Client: The target is an archaeal ribosomal protein eL8/eL30/eS12/Gadd45 domain-containing protein: MMTTIKDDLKKKKPLVGTDEVIKAILKHKAIKVYVSSNCPQKGKILSLAKTHNIESEELKENNKEVGVLCKRWYPISAVSFE

The starting antibody Fv, numbered sequentially along each chain, is: VH: EVQLVQSGGDLVQPGGSLRLSCAVSGFTSDDYGDTWVRQAPGRGLEWVSLITSDGDTYYADSVKGRFTISRDNSKNTLYLQMNSLRVEDTAVYYCARVTTGESGAYFFEYWGQGTLVTVSS VL: DIQMTQSPSALSASVGDRVTITCQASQDIDTNLNWYQQKPGKAPKLLIYDASKLHTGVPSRFSGGGSGTDFTFTISSLQPEDIATYYCHQMADEQMTFGQGTKVELK

Backbone model:
């Protein structure tokens, strides 16, 4: 029973951006992390999340589509939720 | 047809305050939000602020803490509250409707006529 | 901060000439770039969105291209009503920015 990014967006406010997501992982403020299919740092983020025992998922959506999902006009490569 | 009619431009002194209004009539199915763009005399366009249809607000760094964007949905009117005004805020201020297009592209589709704000001693 | 550099700042051309304007972004913005036309005393008007897509009702002599950092805007055959200032506008980050503009005049 995997939570989807759409499920999380309905219930929680997203933290967006690669740098912000990395900071949230390091501070243990993230419960789940998503990366876009074209995230330049997806390997780093997914590995970091795994090391910190934080659930993570690579999306099929590219960063432009993730931006639309998050109701932002600009591309978003990484999203985290608390 | 969508029309944006602006008001509230004036001559004010540095440190003063002014509220701009942008009344919107008509409707579109593709609205993302509304925005303010300014243009100093003889200069180019500068983005100022944006409010989404969900009420989230965004500001250019040059105006953060001094300007507040808001919208009254019952009057279909966009506002820009400008405080602590400076001479460099002198510009024609435009409001515009932010629309989505193909592939999640965003653009400023409908524009108001512009209103002049002059900040001078 | 994404800086947008337009070239040239001004140009003169004759009716029927091909006009090309460029925009360069300080970092990769993919196709998140729009082109606006502004005539004196008027609000800007959208011509091109997403780098290359023609907005509804815009004449086909206008076109755009590019991705990443280098973008072009072309008027295939300049008409008298095309005399205006043209701006590129990036929407690839939270601090969206316009180019400084290109004034197009009749020779």
């Amino acid at each position: 029973m995997m939570t989807t990014i759409k499920d999380d967006l309905k219930k929680k406010k997203p933290l967006v951006g690669t740098d912000e997501v990395i900071k949230a992982i390091l501070k243990h403020k993230a419960i789940k992390v998503y990366v876009s299919s074209n995230c330049p740092q997806k390997g780093k983020i997914l590995s970091l999340a795994k090391t910190h025992n934080i659930e993570s998922e690579e999306l099929k959506e590219n960063n432009k589509e993730v931006g639309v999902l998050c109701k932002r006009w600009y591309p978003i490569s990484a999203v985290s939720f608390e | 047809e969508v029309q944006l009619v602006q008001s509230g431009g004036d001559l004010v002194q540095p440190g003063g305050s002014l509220r701009l209004s942008c009344a919107v009539s008509g409707f579109t199915s593709d609205d993302y939000g509304d925005t303010w763009v300014r243009q100093a005399p003889g200069r180019g366009l500068e983005w100022v602020s944006l409010i989404t249809s969900d009420g989230d607000t965004y500001y250019a760094d040059s105006v953060k803490g001094r300007f507040t964007i808001s919208r009254d949905n019952s009057k279909n009117t966009l506002y820009l509250q400008m405080n602590s005004l400076r001479v460099e805020d002198t510009a024609v201020y435009y409001c515009a409707r932010v629309t989505t297009g193909e592939s999640g592209a965003y653009f400023f589709e409908y524009w108001g006529q512009g209103t002049l704000v002059t900040v001078s001693s | 901060d994404i800086q947008m550099t337009q070239s040239p700042s001004a140009l003169s051309a004759s009716v029927g000439d091909r006009v090309t304007i460029t925009c360069q972004a300080s970092q990769d913005i993919d196709t998140n770039l729009n082109w606006y036309q502004q005539k004196p005393g008027k609000a800007p008007k959208l011509l091109i969105y997403d780098a290359s897509k023609l907005h509804t009702g815009v004449p086909s002599r206008f076109s755009g291209g590019g991705s990443g950092t280098d973008f072009t805007f072309t008027i295939s055959s300049l008409q008298p009503e095309d005399i205006a200032t043209y701006y590129c506008h990036q929407m690839a980050d939270e601090q969206m920015t316009f180019g400084q503009g290109t004034k197009v005049e009749l020779k």

Consultant: Every structure and outcome here is a computed prediction, not a measurement.

Client: What happens with VH Y32F and VL A92Y? In CDR-H1, Y32 lies against target K71 and W73 and hydrogen-bonds to the K71 backbone. In CDR-L3, A92 only grazes target Y74 and P75.

Consultant: This design is predicted to bind better and becomes the incumbent. F32 gives up the hydrogen bond but adds contact with target R72, Y92 rests on target P75, and VL E94 gains a hydrogen bond to target Y74. Aromatic rings often stack well on proline, though neither swap can take the credit alone.

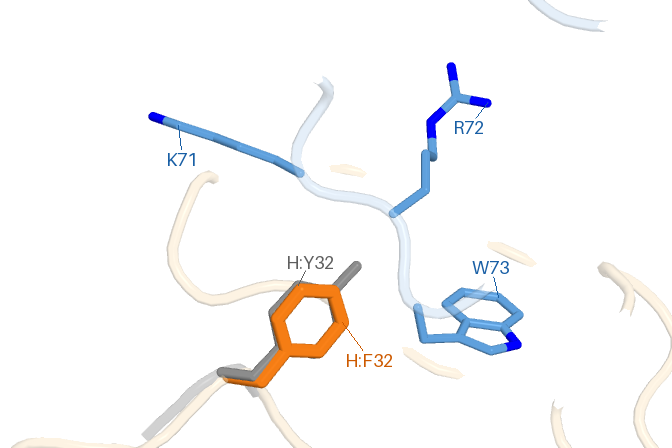
VH Y32F beside target K71, R72 and W73, with the old side chain gray, the new one orange and target residues blue. Throughout, dashed lines are the polar contacts of just the one model drawn; only those that persist from model to model count as bonds in the text.

Client: How about VL T31N with VL E94M? T31 skims target K64, while E94 touches target W73 and Y74 and makes that hydrogen bond.

Consultant: Predicted affinity falls sharply, and no reliable pose emerges. Methionine cannot reproduce glutamate's hydrogen bond, so I suspect E94M, but the pair leaves that unsettled.

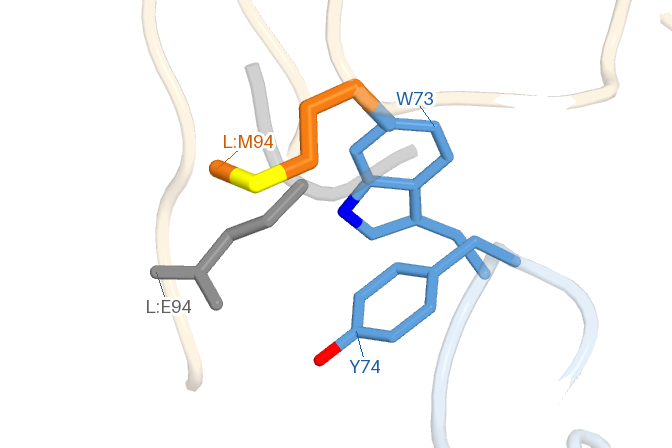
VL E94M with target W73 and Y74.

Client: And VH D54E with VL D50Y? D54, in CDR-H2, forms a salt bridge with target K71, and D50, in CDR-L2, now just brushes target K64.

Consultant: The predicted effect is negative. E54 keeps the bridge, Y50 hydrogen-bonds to K64, and VH Y106 bonds to the backbone of target R72. However, VL E94 loses its bond to target Y74, which may outweigh those gains.

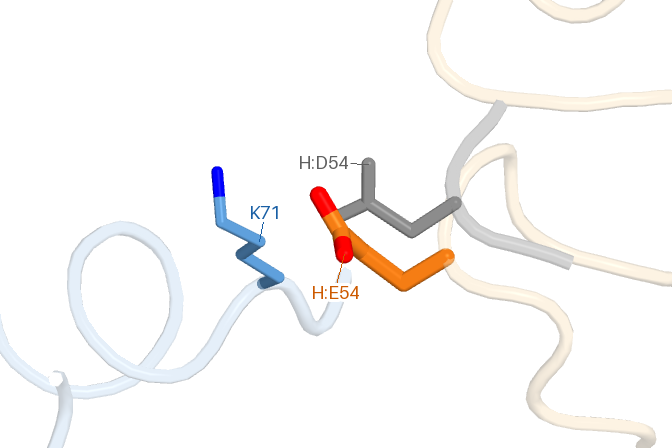
VH D54E with target K71.

Client: What of VH L50Y and VL D93I? L50 sits against target W73, and D93 hydrogen-bonds to W73 through its own backbone.

Consultant: Predicted affinity holds about level, so the incumbent stays. Both interactions survive, and a backbone bond need not depend on the side chain. VH D30 and D31 engage target K71 in place of VH D54, and VH T52 meets target R72, while VH F32 leaves R72 and W73. The gains and losses may cancel.

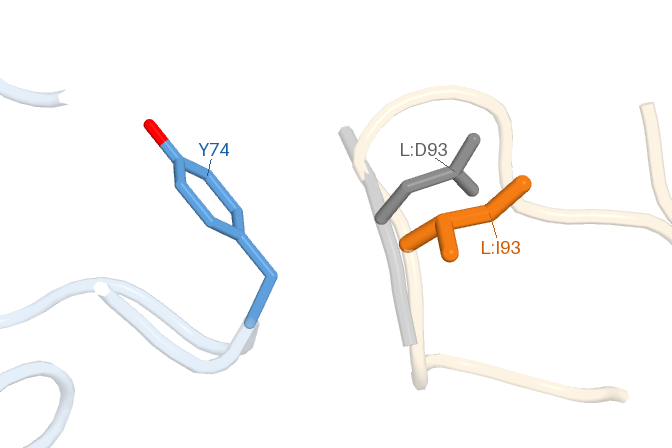
VL D93I with target Y74.

Client: Suppose we take VH Y58F and VL D93L. Y58, in CDR-H2, leans on target R72 and W73 and hydrogen-bonds to R72. D93 has its backbone bond to W73.

Consultant: The computed effect is roughly neutral, and neither swap is kept. F58 retains the packing and reaches target Y74, while L93 preserves the backbone bond. VL E94 loses its W73 contact and Y74 bond, perhaps offset by new links from VH D56 to R72 and VL N32 to target K64. The hydroxyl at VH 58 looks dispensable in this pairing.

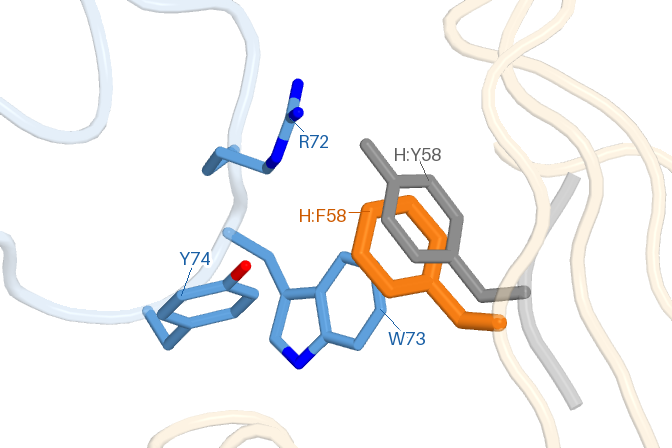
VH Y58F with target R72, W73 and Y74.

Client: What does VL E94I do alone? The glutamate contacts target W73 and Y74 and hydrogen-bonds to the latter.

Consultant: It is computed to be strongly unfavorable. I94 touches only Y74, without the bond, and VH Y58 stops packing against target R72, although VH D56 bridges to that arginine. The site probably favors glutamate's combination of reach and polar tip over a purely hydrophobic group, which would also fit the methionine result.

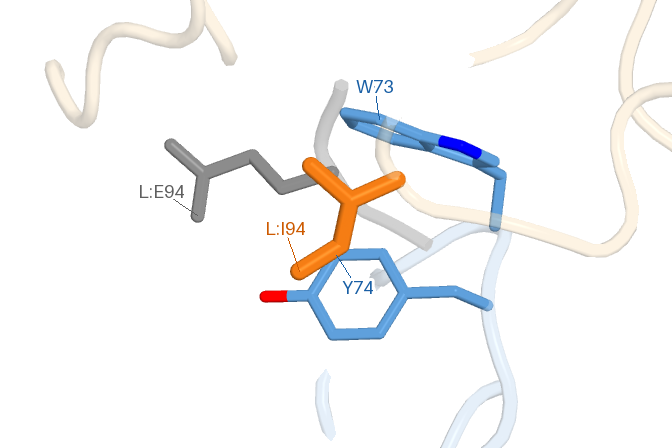
VL E94I with target W73 and Y74.

Client: What about VH F32Y with VH Y106R? F32 spans target K71, R72 and W73, and Y106, in CDR-H3, presses against W73.

Consultant: That design is predicted to bind far worse, with no dependable pose. Y32 merely restores the starting residue, so R106 is the likelier cause. It removes a ring beside W73 and puts positive charge near a lysine- and arginine-rich surface.

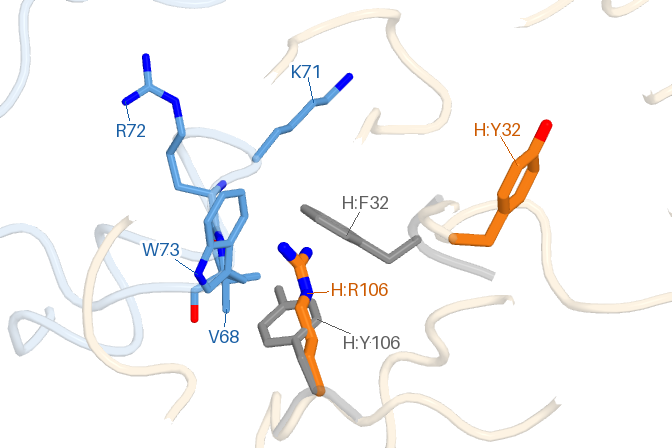
VH Y106R and F32Y laid onto the earlier design's pose, with target V68, K71, R72 and W73.

Client: And VL Y92L, where the tyrosine rests on target P75?

Consultant: Predicted affinity drops steeply. Leucine still touches P75, and the VH D56 bridge to target R72 appears again, so the contacts alone don't explain the loss. A flat ring may fit the proline better than a branched chain can, suggesting that Y92 contributes to the earlier gain.

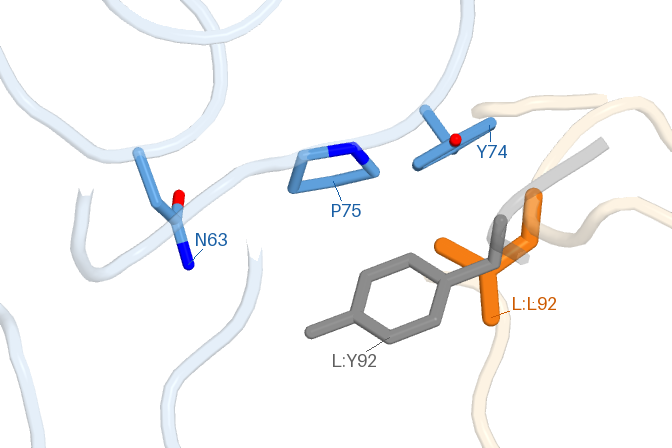
VL Y92L with target N63, Y74 and P75.

Client: How does VH Y106P fare? That tyrosine lies against target W73.

Consultant: The predicted effect is strongly negative. Proline still meets W73, but the pose moves: VH F32 and D54 lose their hold on target K71, and VH Y58 no longer packs against target R72. Proline offers less surface and constrains the backbone, and like arginine it lacks the aromatic ring this position seems to favor.

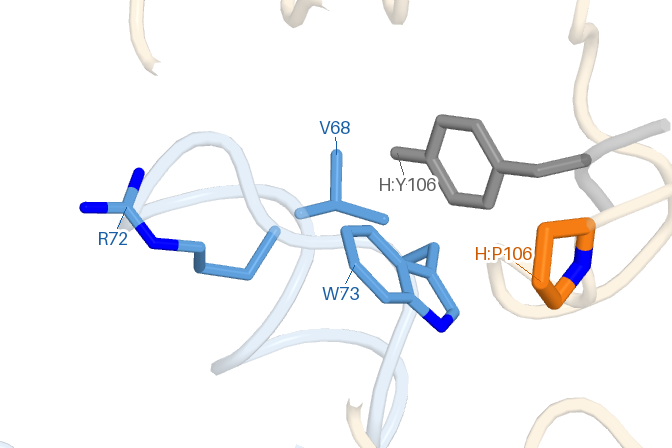
VH Y106P with target V68, R72 and W73.

Client: What about VH G104V in CDR-H3? The glycine makes only glancing contact with K64 and V68 on the target's helix.

Consultant: The swap is computed to be favorable and joins VH Y32F and VL A92Y in the new incumbent. Valine's contact with those residues is just as faint, so the reason is not evident. It might steady the loop by replacing a flexible glycine.

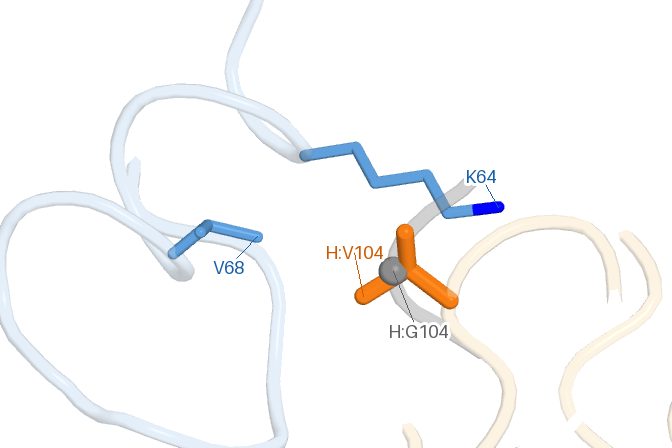
VH G104V with target K64 and V68.

Client: Consider VH T52Y with VH Y58V. T52 hardly reaches target K71, while Y58 contacts target R72 and W73 and hydrogen-bonds to R72.

Consultant: The pair is predicted to bind much worse. Y52 takes up contact with R72 and W73, but V58 has no consistent partner, and VH F32 and L50 both come off W73. VH D54 switches from K71 to R72, joined by VH D56. Those salt bridges apparently cannot make up for disturbed tryptophan packing, whichever swap causes it.

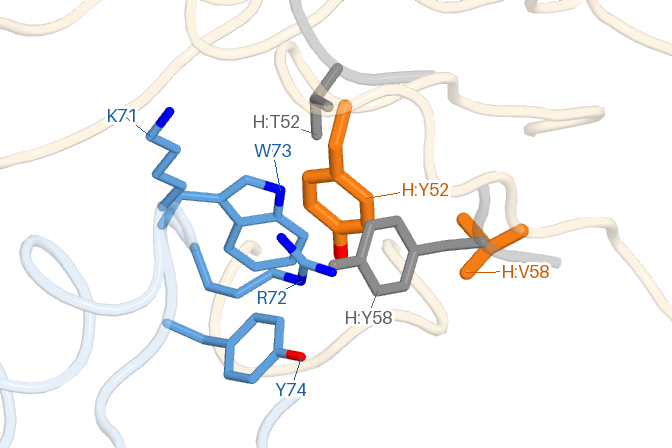
VH T52Y and Y58V with target K71, R72, W73 and Y74.

Client: And VL E94K with VL M96Y? Both original residues touch target W73, and E94 also contacts and hydrogen-bonds to target Y74.

Consultant: Predicted affinity falls a long way, and the pose becomes too uncertain to read. Lysine reverses the charge at an already sensitive position, while tyrosine may crowd W73. Either or both could be responsible.

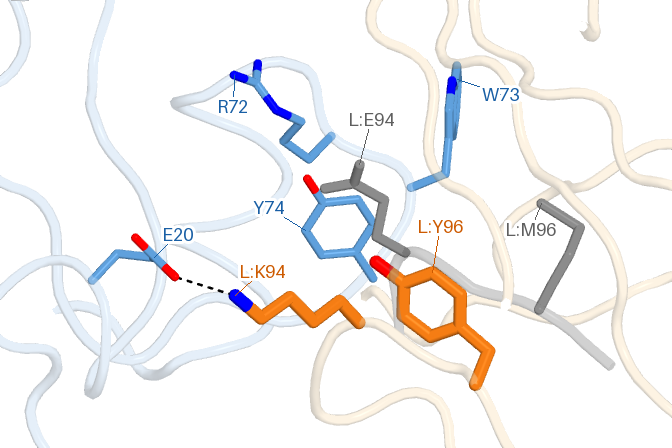
VL E94K and M96Y with target E20, R72, W73 and Y74.

Client: What does VH Y106P do now that VH V104 is present? The tyrosine still adjoins target W73.

Consultant: It is again computed to be highly unfavorable. P106 keeps contact with W73, but VH S103 loses its backbone hydrogen bond to target K64, which bonds to VL T31 instead. Seeing the loss in both backgrounds suggests that CDR-H3 depends on the ring, on a backbone free of proline here, or on both.

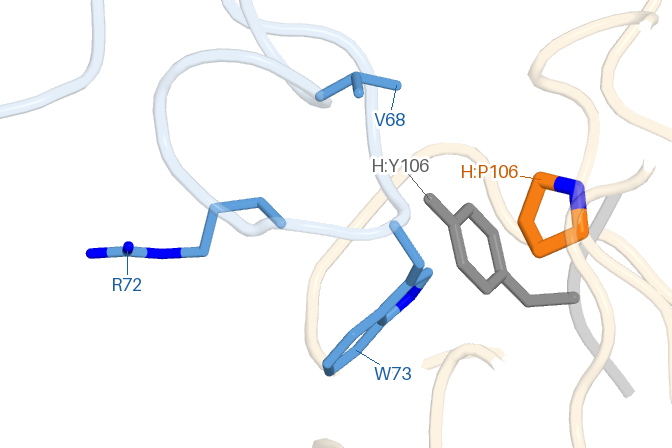
VH Y106P with target V68, R72 and W73.

Client: How about VH F32L with VL D93E? F32 covers target K71, R72 and W73, and D93 makes its backbone bond to W73.

Consultant: This design is predicted to bind worse. L32 reaches only W73, and the bond from VH S103 to target K64 disappears, while E93 keeps its backbone bond. Since other swaps at VL 93 appear in neutral designs, the smaller leucine at VH 32 is the more plausible cause.

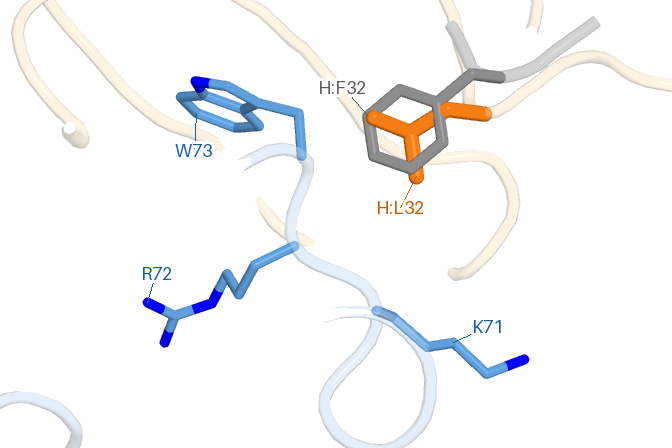
VH F32L with target K71, R72 and W73.

Client: And VH D54Y, at the aspartate that bridges to target K71?

Consultant: Predicted affinity is about unchanged, so the incumbent stands. Tyrosine lies against K71, and that packing may compensate for the lost charge pairing.

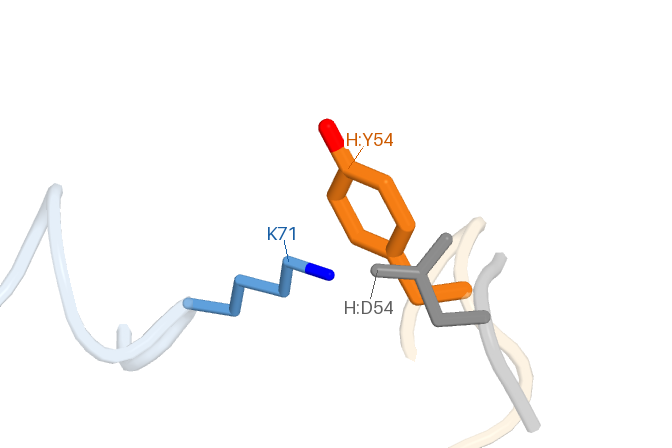
VH D54Y with target K71.

Client: Which design comes out best overall?

Consultant: The incumbent carrying VH Y32F, VH G104V and VL A92Y. It is predicted to bind far better than the start, with a confidently modelled interface. Its sequence is: VH: EVQLVQSGGDLVQPGGSLRLSCAVSGFTSDDFGDTWVRQAPGRGLEWVSLITSDGDTYYADSVKGRFTISRDNSKNTLYLQMNSLRVEDTAVYYCARVTTGESVAYFFEYWGQGTLVTVSS VL: DIQMTQSPSALSASVGDRVTITCQASQDIDTNLNWYQQKPGKAPKLLIYDASKLHTGVPSRFSGGGSGTDFTFTISSLQPEDIATYYCHQMYDEQMTFGQGTKVELK

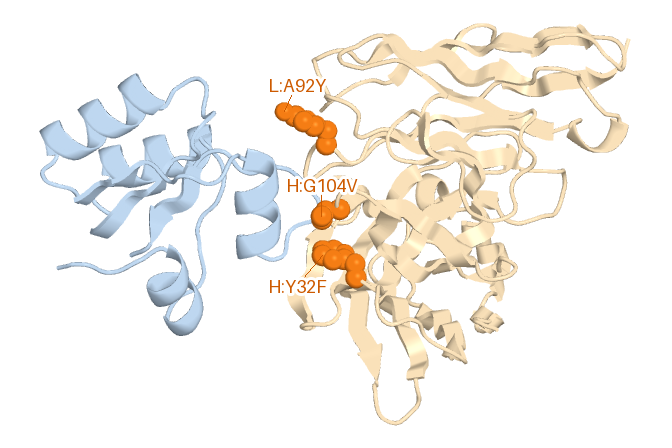
The whole final complex, with the target pale blue, the binder pale orange and side chains that differ from the start as orange spheres.

Client: So what does this target want from a binder?

Consultant: The predictions favor enclosing W73 in the target's K71 to P75 loop, using VH F32, L50, Y58 and Y106 together with VL M91, E94 and M96. They favor aromatic rings at VH 32, 58 and 106, tyrosine at VL 92 against target P75, and glutamate at VL 94 bonding to target Y74. Valine is preferred to glycine at VH 104. VL 93 works through its backbone and seems permissive, while VH 54 accepts aspartate or tyrosine beside target K71.

They argue against proline at VH 106, leucine at VL 92 and isoleucine at VL 94. Less certainly, because those swaps come in pairs, they disfavor positive charge at VH 106 or VL 94 and smaller aliphatic residues at VH 32 or 58. Extra salt bridges to target R72 bring no predicted gain in these designs, so preserve the packing around W73 and P75 first.